# Editing a minibinder against a bacterial beta-propeller

The surface this binder covers belongs to a bacterial six-bladed beta-propeller. It offers an exposed strand edge, where backbone hydrogen bonds are available, flanked by largely hydrophobic patches. The starting design, a 64-residue minibinder, lays its fourth strand along that edge. All structures and binding effects here are computed predictions, not measurements.

Target sequence: MREGNAIYQVDIEGNQLQRIAGTGEQGYTGDGGLAINCTFNGPKGIAYSRQDHCLYIVDTENHIIRRMSLATGIIDTVLGNGERGDGPDGDPLNCMTDRPHGVCVHEGIVYVTDSESHRVRAISGLM

Starting binder: MIKFKLRKLSEEEEERVLAENDDFVFFDEDSAIYELETDDGDIYYFMAAKDDTIGYMINIGEED

In silico complex, binder last:
């Protein structure tokens, strides 16, 4: 069985695979709730952050970045509002993006390639 | 339960995967890329820090 729009945890030593976020259905639902019950739209990037024990997920076709706590299983949006656009800078939840693809975390700052806006964006203060 | 094979990629294979996939834009030298092949023949890639025993994977290339 093959499921898109989902995030899997891989136990490398135990050779086991478990879905931990996303139902497999396409959508933009579930913020504030358990990530296993949320929907994504074509996610393309993921980064684990050891500092806050979270996954940062590029939810590309929703034009947002989601963050999932691995401690609580709760997911929310940390960049964007679901609408396609380019900014404005400032409050991350008012900053529209355009099909972002990549994410990483470095020294507590989240960097995002906002691909169709041709920018790398940085979000501070999340952790 | 999904049946699969898992292997760590060589550095040469990593270079090829990075060149072919935009999704690994932020790969660094402390990480490794793994190939996950299902028994249906589907291939997925993910990365994890070289000393980690846990990785995180997105389903790449198929969407509902």
């Amino acid at each position: 069985m093959r499921e898109g729009n989902a995030i899997y945890q891989v136990d490398i030593e135990g050779n086991q695979l478990q879905r931990i976020a996303g139902t497999g259905e396409q959508g933009y639902t579930g913020d504030g709730g358990l990530a296993i019950n949320c929907t994504f739209n074509g996610p393309k990037g993921i980064a684990y952050s050891r500092q806050d024990h979270c996954l940062y997920i590029v939810d590309t076709e929703n034009h947002i970045i989601r963050r999932m706590s691995l401690a609580t299983g709760i997911i929310d949006t940390v960049l964007g509002n679901g609408e396609r656009g380019d900014g404005p800078d400032g409050d991350p939840l008012n900053c529209m993006t355009d099909r972002p693809h990549g994410v990483c975390v470095h020294e507590g700052i989240v960097y995002v390639t906002d691909s169709e806006s041709h920018r790398v964006r940085a979000i501070s203060g999340l952790m | 339960m999904i049946k699969f094979k898992l292997r760590k990629l060589s550095e040469e294979e990593e270079e090829r995967v990075l060149a072919e996939n935009d999704d690994f834009v932020f790969f660094d030298e402390d990480s490794a890329i793994y190939e996950l092949e299902t028994d249906d023949g589907d291939i997925y890639y993910f990365m994890a820090a070289k000393d980690d025993t846990i990785g995180y994977m997105i389903n790449i290339g198929e969407e509902d």

Each variant is made from the baseline, the best design so far, and compared with it. Target residues are labelled as such; all others belong to the binder.

## D40W+M57Y+E62T

M57 pairs its backbone with target Y8, E62 rests against target R2, and D40 has no steady partner. Is this variant going to bind the target worse?

Prediction: Yes, far worse. No reliable bound arrangement emerges, so the damage cannot be traced to any one edit.

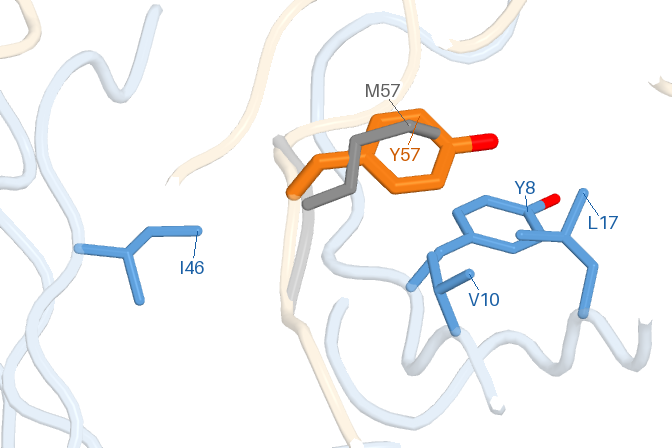
M57Y near target Y8, V10, L17 and I46, with the old side chain gray, the new one orange and target residues blue. Only one of the repeated predictions is pictured each time, with dashes for its possible hydrogen bonds; some don't hold up in repeat predictions, and the text doesn't count them.

## L36F

L36, on the second strand, touches target L17. Does phenylalanine here gain or lose affinity?

Prediction: It loses affinity. F36 still meets target L17, but F26 loses target G102, V103 and Y111. The larger ring may shift how the binder sits.

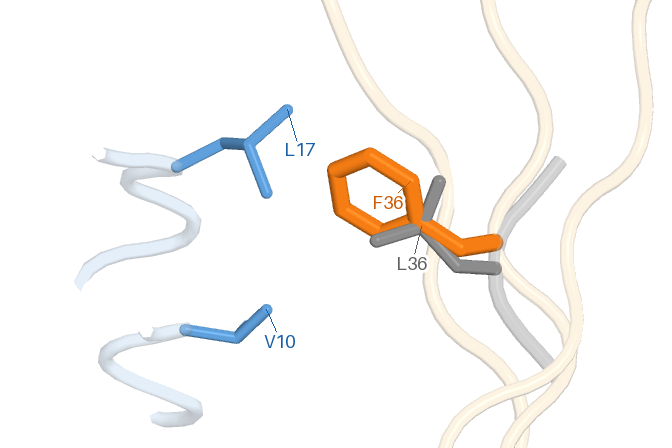
L36F beside target V10 and L17.

## E63R

E63, in the tail, has no lasting target contact. Is reversing its charge better, worse or the same for binding?

Prediction: The same. R63 finds no partner either, which probably explains the indifference. The edit is not kept.

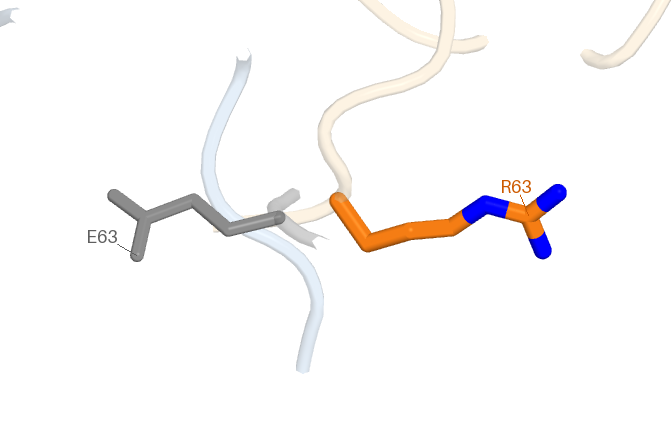
E63R, with the old binder laid onto the new pose and no target residue close enough to draw.

## D42N

D42, on the third strand, makes no steady contact with the target. Is its neutral counterpart going to bind worse?

Prediction: No, about equally. N42 also stays unengaged, and N59 loses its hydrogen bond to target E3 at no apparent cost. The baseline stands.

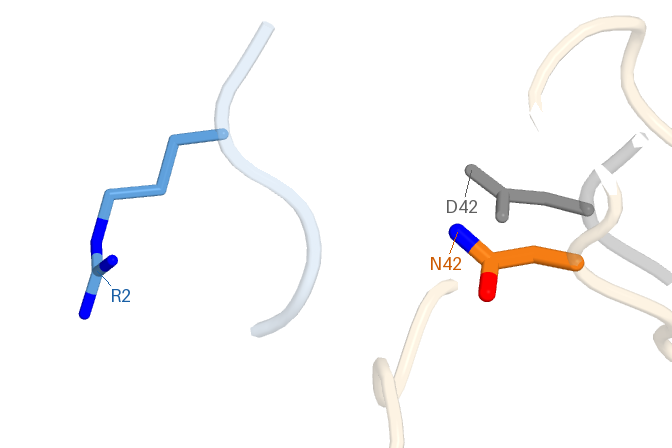
D42N near target R2.

## F26I

The loop residue F26 lies across target G102, V103, C104, Y111 and T113. Does isoleucine gain or lose affinity?

Prediction: Neither; affinity is conserved. I26 only grazes target C104, but D28 now reaches target V105 and hydrogen-bonds to target H106, perhaps offsetting losses here and elsewhere. F26 stays.

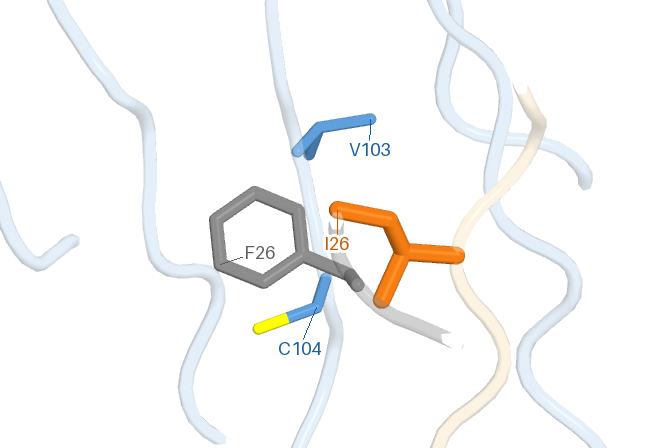
F26I near target V103 and C104, with the old binder laid onto the new pose.

## I58V

I58, on the fourth strand, sits among target I7, P43, K44, G45 and I46. Is valine, one carbon smaller, better, worse or the same?

Prediction: Better. V58 keeps those partners except target G45. N59 gains hydrogen bonds to the backbone of target N5 and P43, and I60 reaches target Y8. A smaller side chain may let the strand settle closer. I58V joins the baseline.

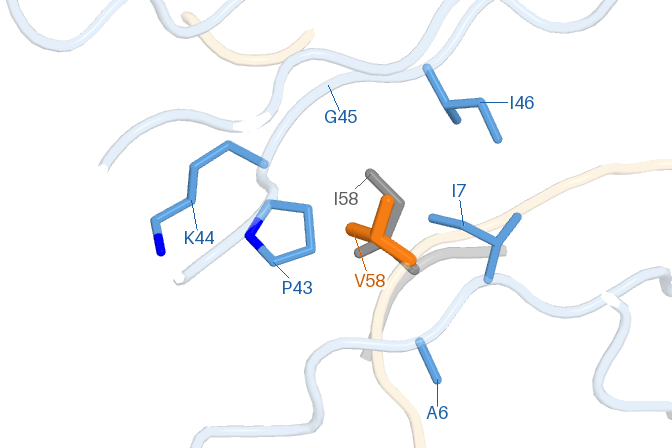
I58V among target I7, P43, K44, G45 and I46.

## Y56F+N59E+G61E

Y56 nestles among target Q9, I20, I46, Y48, L55 and L70. N59 hydrogen-bonds to the backbone of target N5, A6 and P43, while G61 has no steady contact. Is this variant going to bind worse?

Prediction: Yes, worse. F56 keeps the same neighbours, and E61 brushes target G4 and N5. E59 bonds to target E3 and A6 but no longer to target N5 or P43, and I60 loses its packing. These losses are a plausible cause, though the edits are entangled.

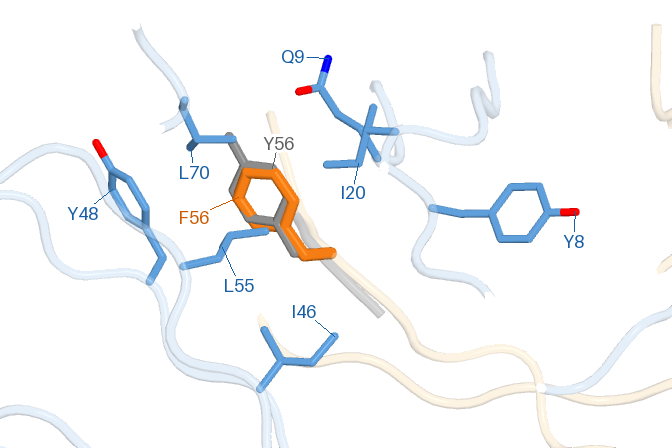
Y56F among target Q9, I20, I46, Y48, L55 and L70.

## F4T+A48I+Y56L

F4 covers target N15, Q16 and L17, A48 grazes target I12, and Y56 fills the pocket around target Y48. Does this variant gain or lose affinity?

Prediction: It loses a great deal. No dependable complex is modelled. Removing two interface rings while possibly crowding position 48 could explain it, but no edit is isolated.

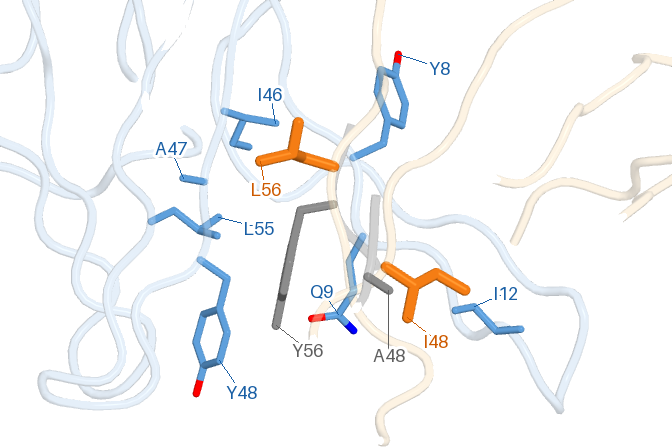
Y56L and A48I near target Q9, I12, I46, Y48 and L55, with the variant laid onto the earlier design's pose.

## N59E

This time only N59 changes, the residue bonded to the backbone of target N5, A6 and P43. Is glutamate better, worse or the same?

Prediction: Worse. E59 pairs its backbone with target G4 and A6, but the side-chain bonds vanish and I60 leaves target Y8 and L17. Asparagine's amide can donate hydrogen bonds to backbone carbonyls and a carboxylate cannot, which likely matters in both variants carrying N59E.

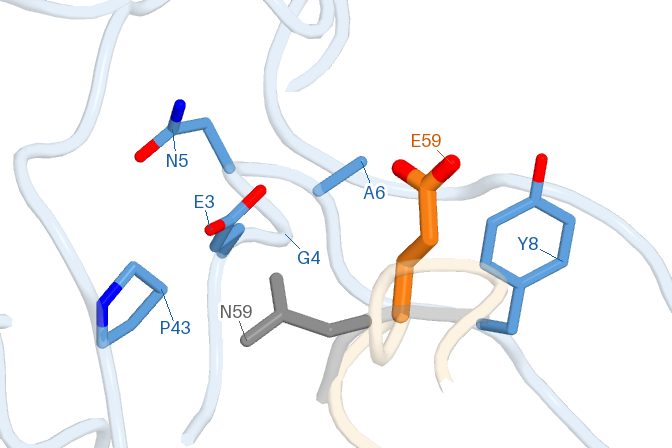
N59E near target G4, N5, A6, Y8 and P43.

## A48Q+M57F+D64T

A48 lightly touches target I12, and D64 skims target M1 and R2. M57 pairs with target Y8 and leans on target V10. Is this variant going to bind worse?

Prediction: Yes, worse. Q48 presses on target I12, F57 turns toward target Y8 and L17, and T64 is free. D40 gains a salt bridge with target R2, but hydrogen bonds from F4 to target N15 and from N59 to target N5 disappear. Added bulk may disturb the fit.

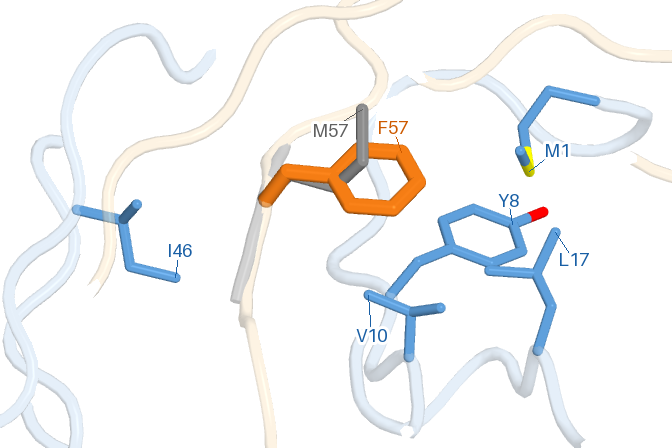
M57F near target M1, Y8, V10 and L17.

## F4Y+F27I+I60R

F4 lies along target N15, Q16 and L17, F27 lacks a steady partner, and I60 touches target Y8 and L17. Does this variant gain or lose affinity?

Prediction: Neither; affinity is conserved. Y4 bonds to the backbone of target N15 and Q16, I27 meets target C104, and R60 lies against the like-charged target K44. New packing on target M1 may help balance the bonds N59 loses to target N5 and P43. None of these edits is kept.

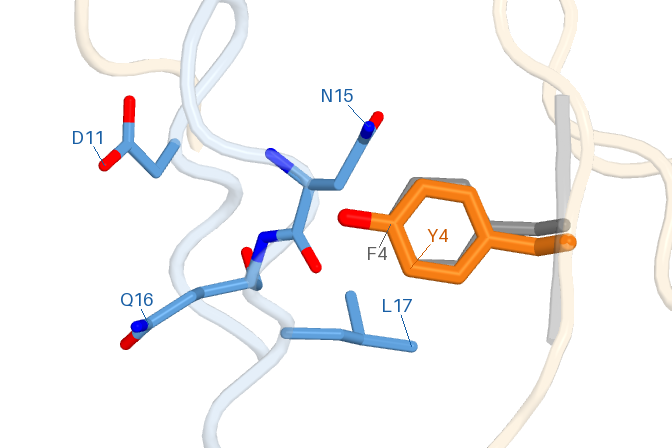
F4Y beside target D11, N15, Q16 and L17.

## F46W

F46, on the third strand, rests on target V10 and I12. Is tryptophan better, worse or the same?

Prediction: Far worse. The binder can no longer be placed with confidence. Since this edit stands alone, the likely reading is that the space suits a phenyl ring but cannot take the larger indole.

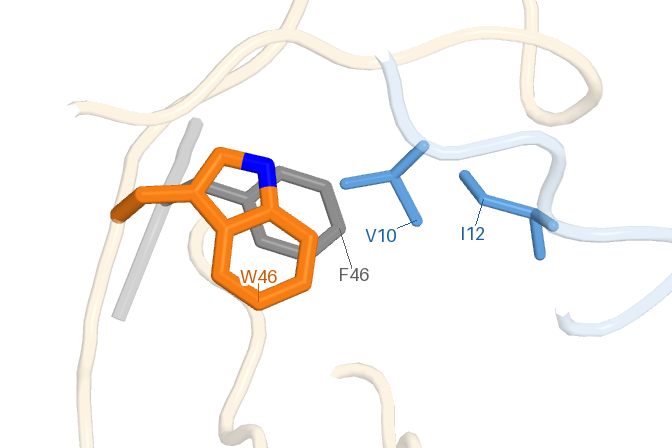
F46W beside target V10 and I12.

## F4L+V25F+V58Q

F4 covers target N15 through L17, V25 touches target G102 and T113, and V58 sits among target I7, P43, K44 and I46. Is this variant going to bind worse?

Prediction: Yes, worse. L4 keeps its neighbours but not the hydrogen bond, while F25 covers more surface. Q58 bonds to the backbone of target K44 but loses target I7. Burying an amide in that greasy pocket may be costly, though the other edits could contribute.

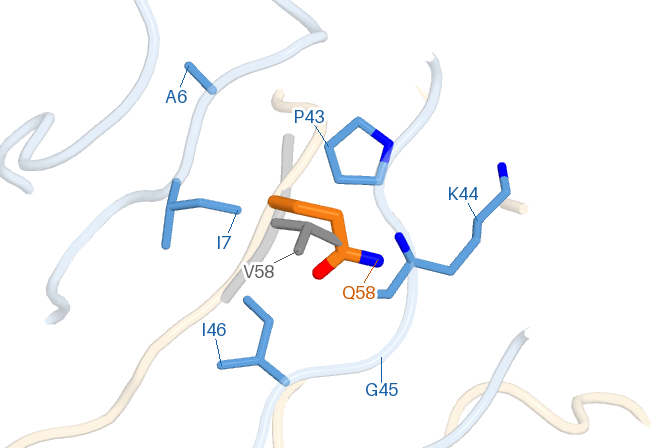
V58Q among target I7, P43, K44 and I46.

## F27V+A49N+T53G

F27 has no steady contact, and A49 grazes target R50. T53 pairs its backbone with target I12 and touches target E13. Does this variant gain or lose affinity?

Prediction: It gains affinity. V27 and N49 behave like their predecessors, G53 keeps only the backbone pairing, and D30 replaces D52 in the salt bridge with target R50. These contacts do not clearly explain the gain or single out an edit. All three join the baseline.

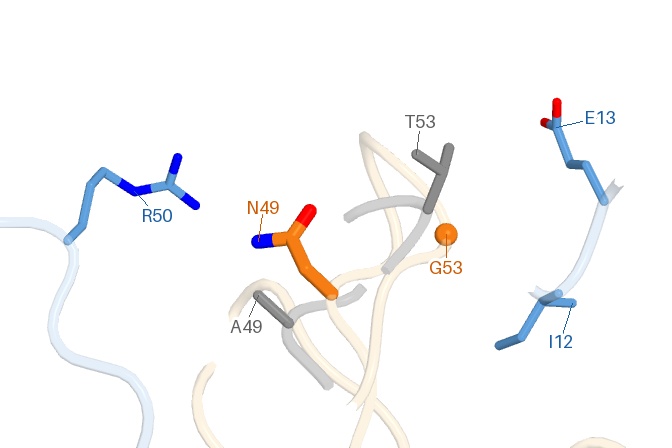
T53G and A49N near target I12, E13 and R50.

## F4L+Y56D+D64N

F4 rests on target N15 through L17, Y56 occupies the pocket lined by target I20, Y48, L55 and L70, and D64 brushes target M1. Is this variant better, worse or the same?

Prediction: Far worse. No convincing complex forms. Swapping a ring for a charge in a hydrophobic pocket is the natural suspect, although Y56D is not tested alone.

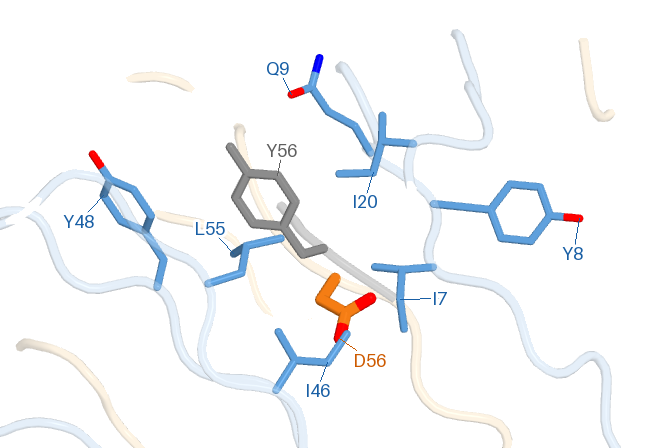
Y56D near target Q9, I20, I46, Y48 and L55, with the variant laid onto the earlier design's pose.

## F26M+Y34P+F46I

F26 touches target C104, Y34 touches target I12, and F46 covers target V10 and I12. Is this variant going to bind worse?

Prediction: Yes, far worse. The binder's placement becomes uncertain. Proline lacks the backbone NH used in sheet pairing and may disrupt the second strand, while losing the rings could also weaken packing.

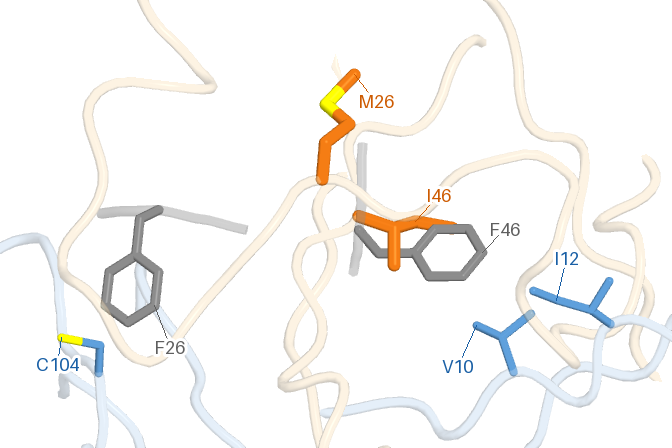
F26M and F46I near target V10, I12 and C104, with the variant laid onto the earlier design's pose.

## I60K

I60, just past the fourth strand, contacts target Y8 and L17. Does lysine gain or lose affinity?

Prediction: It gains affinity. K60 lies against target K44, while Y44, M57 and N59 pick up target M1. Two lysines offer no charge attraction, so the benefit may come from this rearrangement. R60 came with a similar shift and no gain, but it had companion edits. I60K joins the baseline.

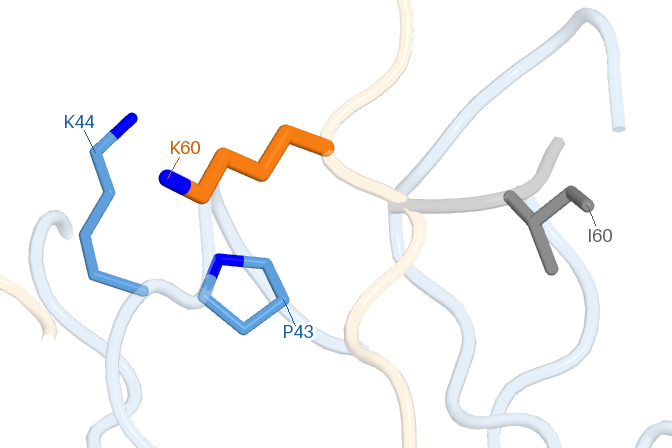
I60K near target P43 and K44, with the old binder laid onto the new pose.

## Y56F+V58I+K60I

Y56 fills the pocket around target Y48, V58 sits by target I7 and P43, and K60 touches target K44. Is this variant better, worse or the same?

Prediction: Far worse. F56 keeps its neighbours, I58 adds target G4, and I60 returns to target Y8. Y44 and N59 lose target M1, and N59 stops pairing with target N5. Undoing two favorable edits probably explains much of the drop; the role of Y56F remains unresolved.

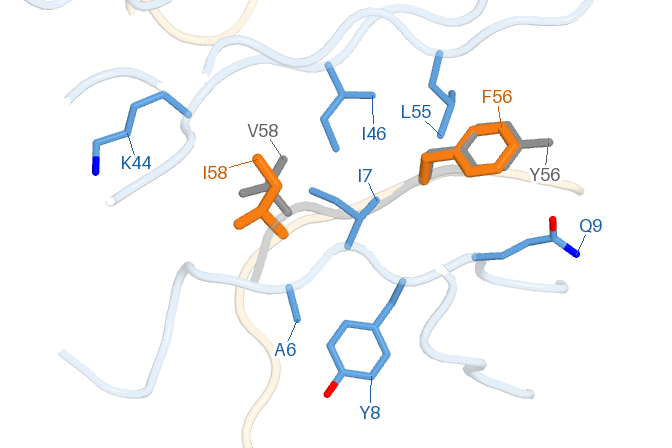
Y56F and V58I near target I7, Q9, K44, I46 and L55.

## The best design and what the target wants

The best design carries F27V+A49N+T53G+I58V+I60K. It is predicted to bind far better than the start, with a confidently modelled interface.

Final binder: MIKFKLRKLSEEEEERVLAENDDFVFVDEDSAIYELETDDGDIYYFMANKDDGIGYMVNKGEED

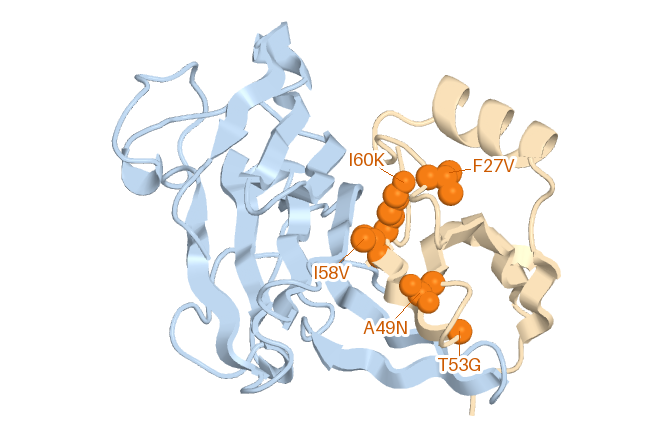
The whole final complex, with the target pale blue, the binder pale orange and side chains that differ from the start as orange spheres.

The predictions favor a binder that extends the target's sheet, with G53, G55, M57 and N59 pairing along the backbone from target I12 to N5. On that strand they favor an aromatic ring at 56, a compact valine at 58, and asparagine over glutamate at 59, followed by lysine over isoleucine at 60.

Alongside, L6, Y34 and F46 supply nonpolar surface for the patch around target V10 and I12, while F4 and L36 cover target L17. Positions 26, 42 and 63 appear tolerant of the single edits tried.

The predictions argue against larger side chains at 36 and 46. Less certainly, because the evidence comes from combined edits, they also disfavor losing the ring at 56, a polar group at 58, aromatics at 57 and proline at 34.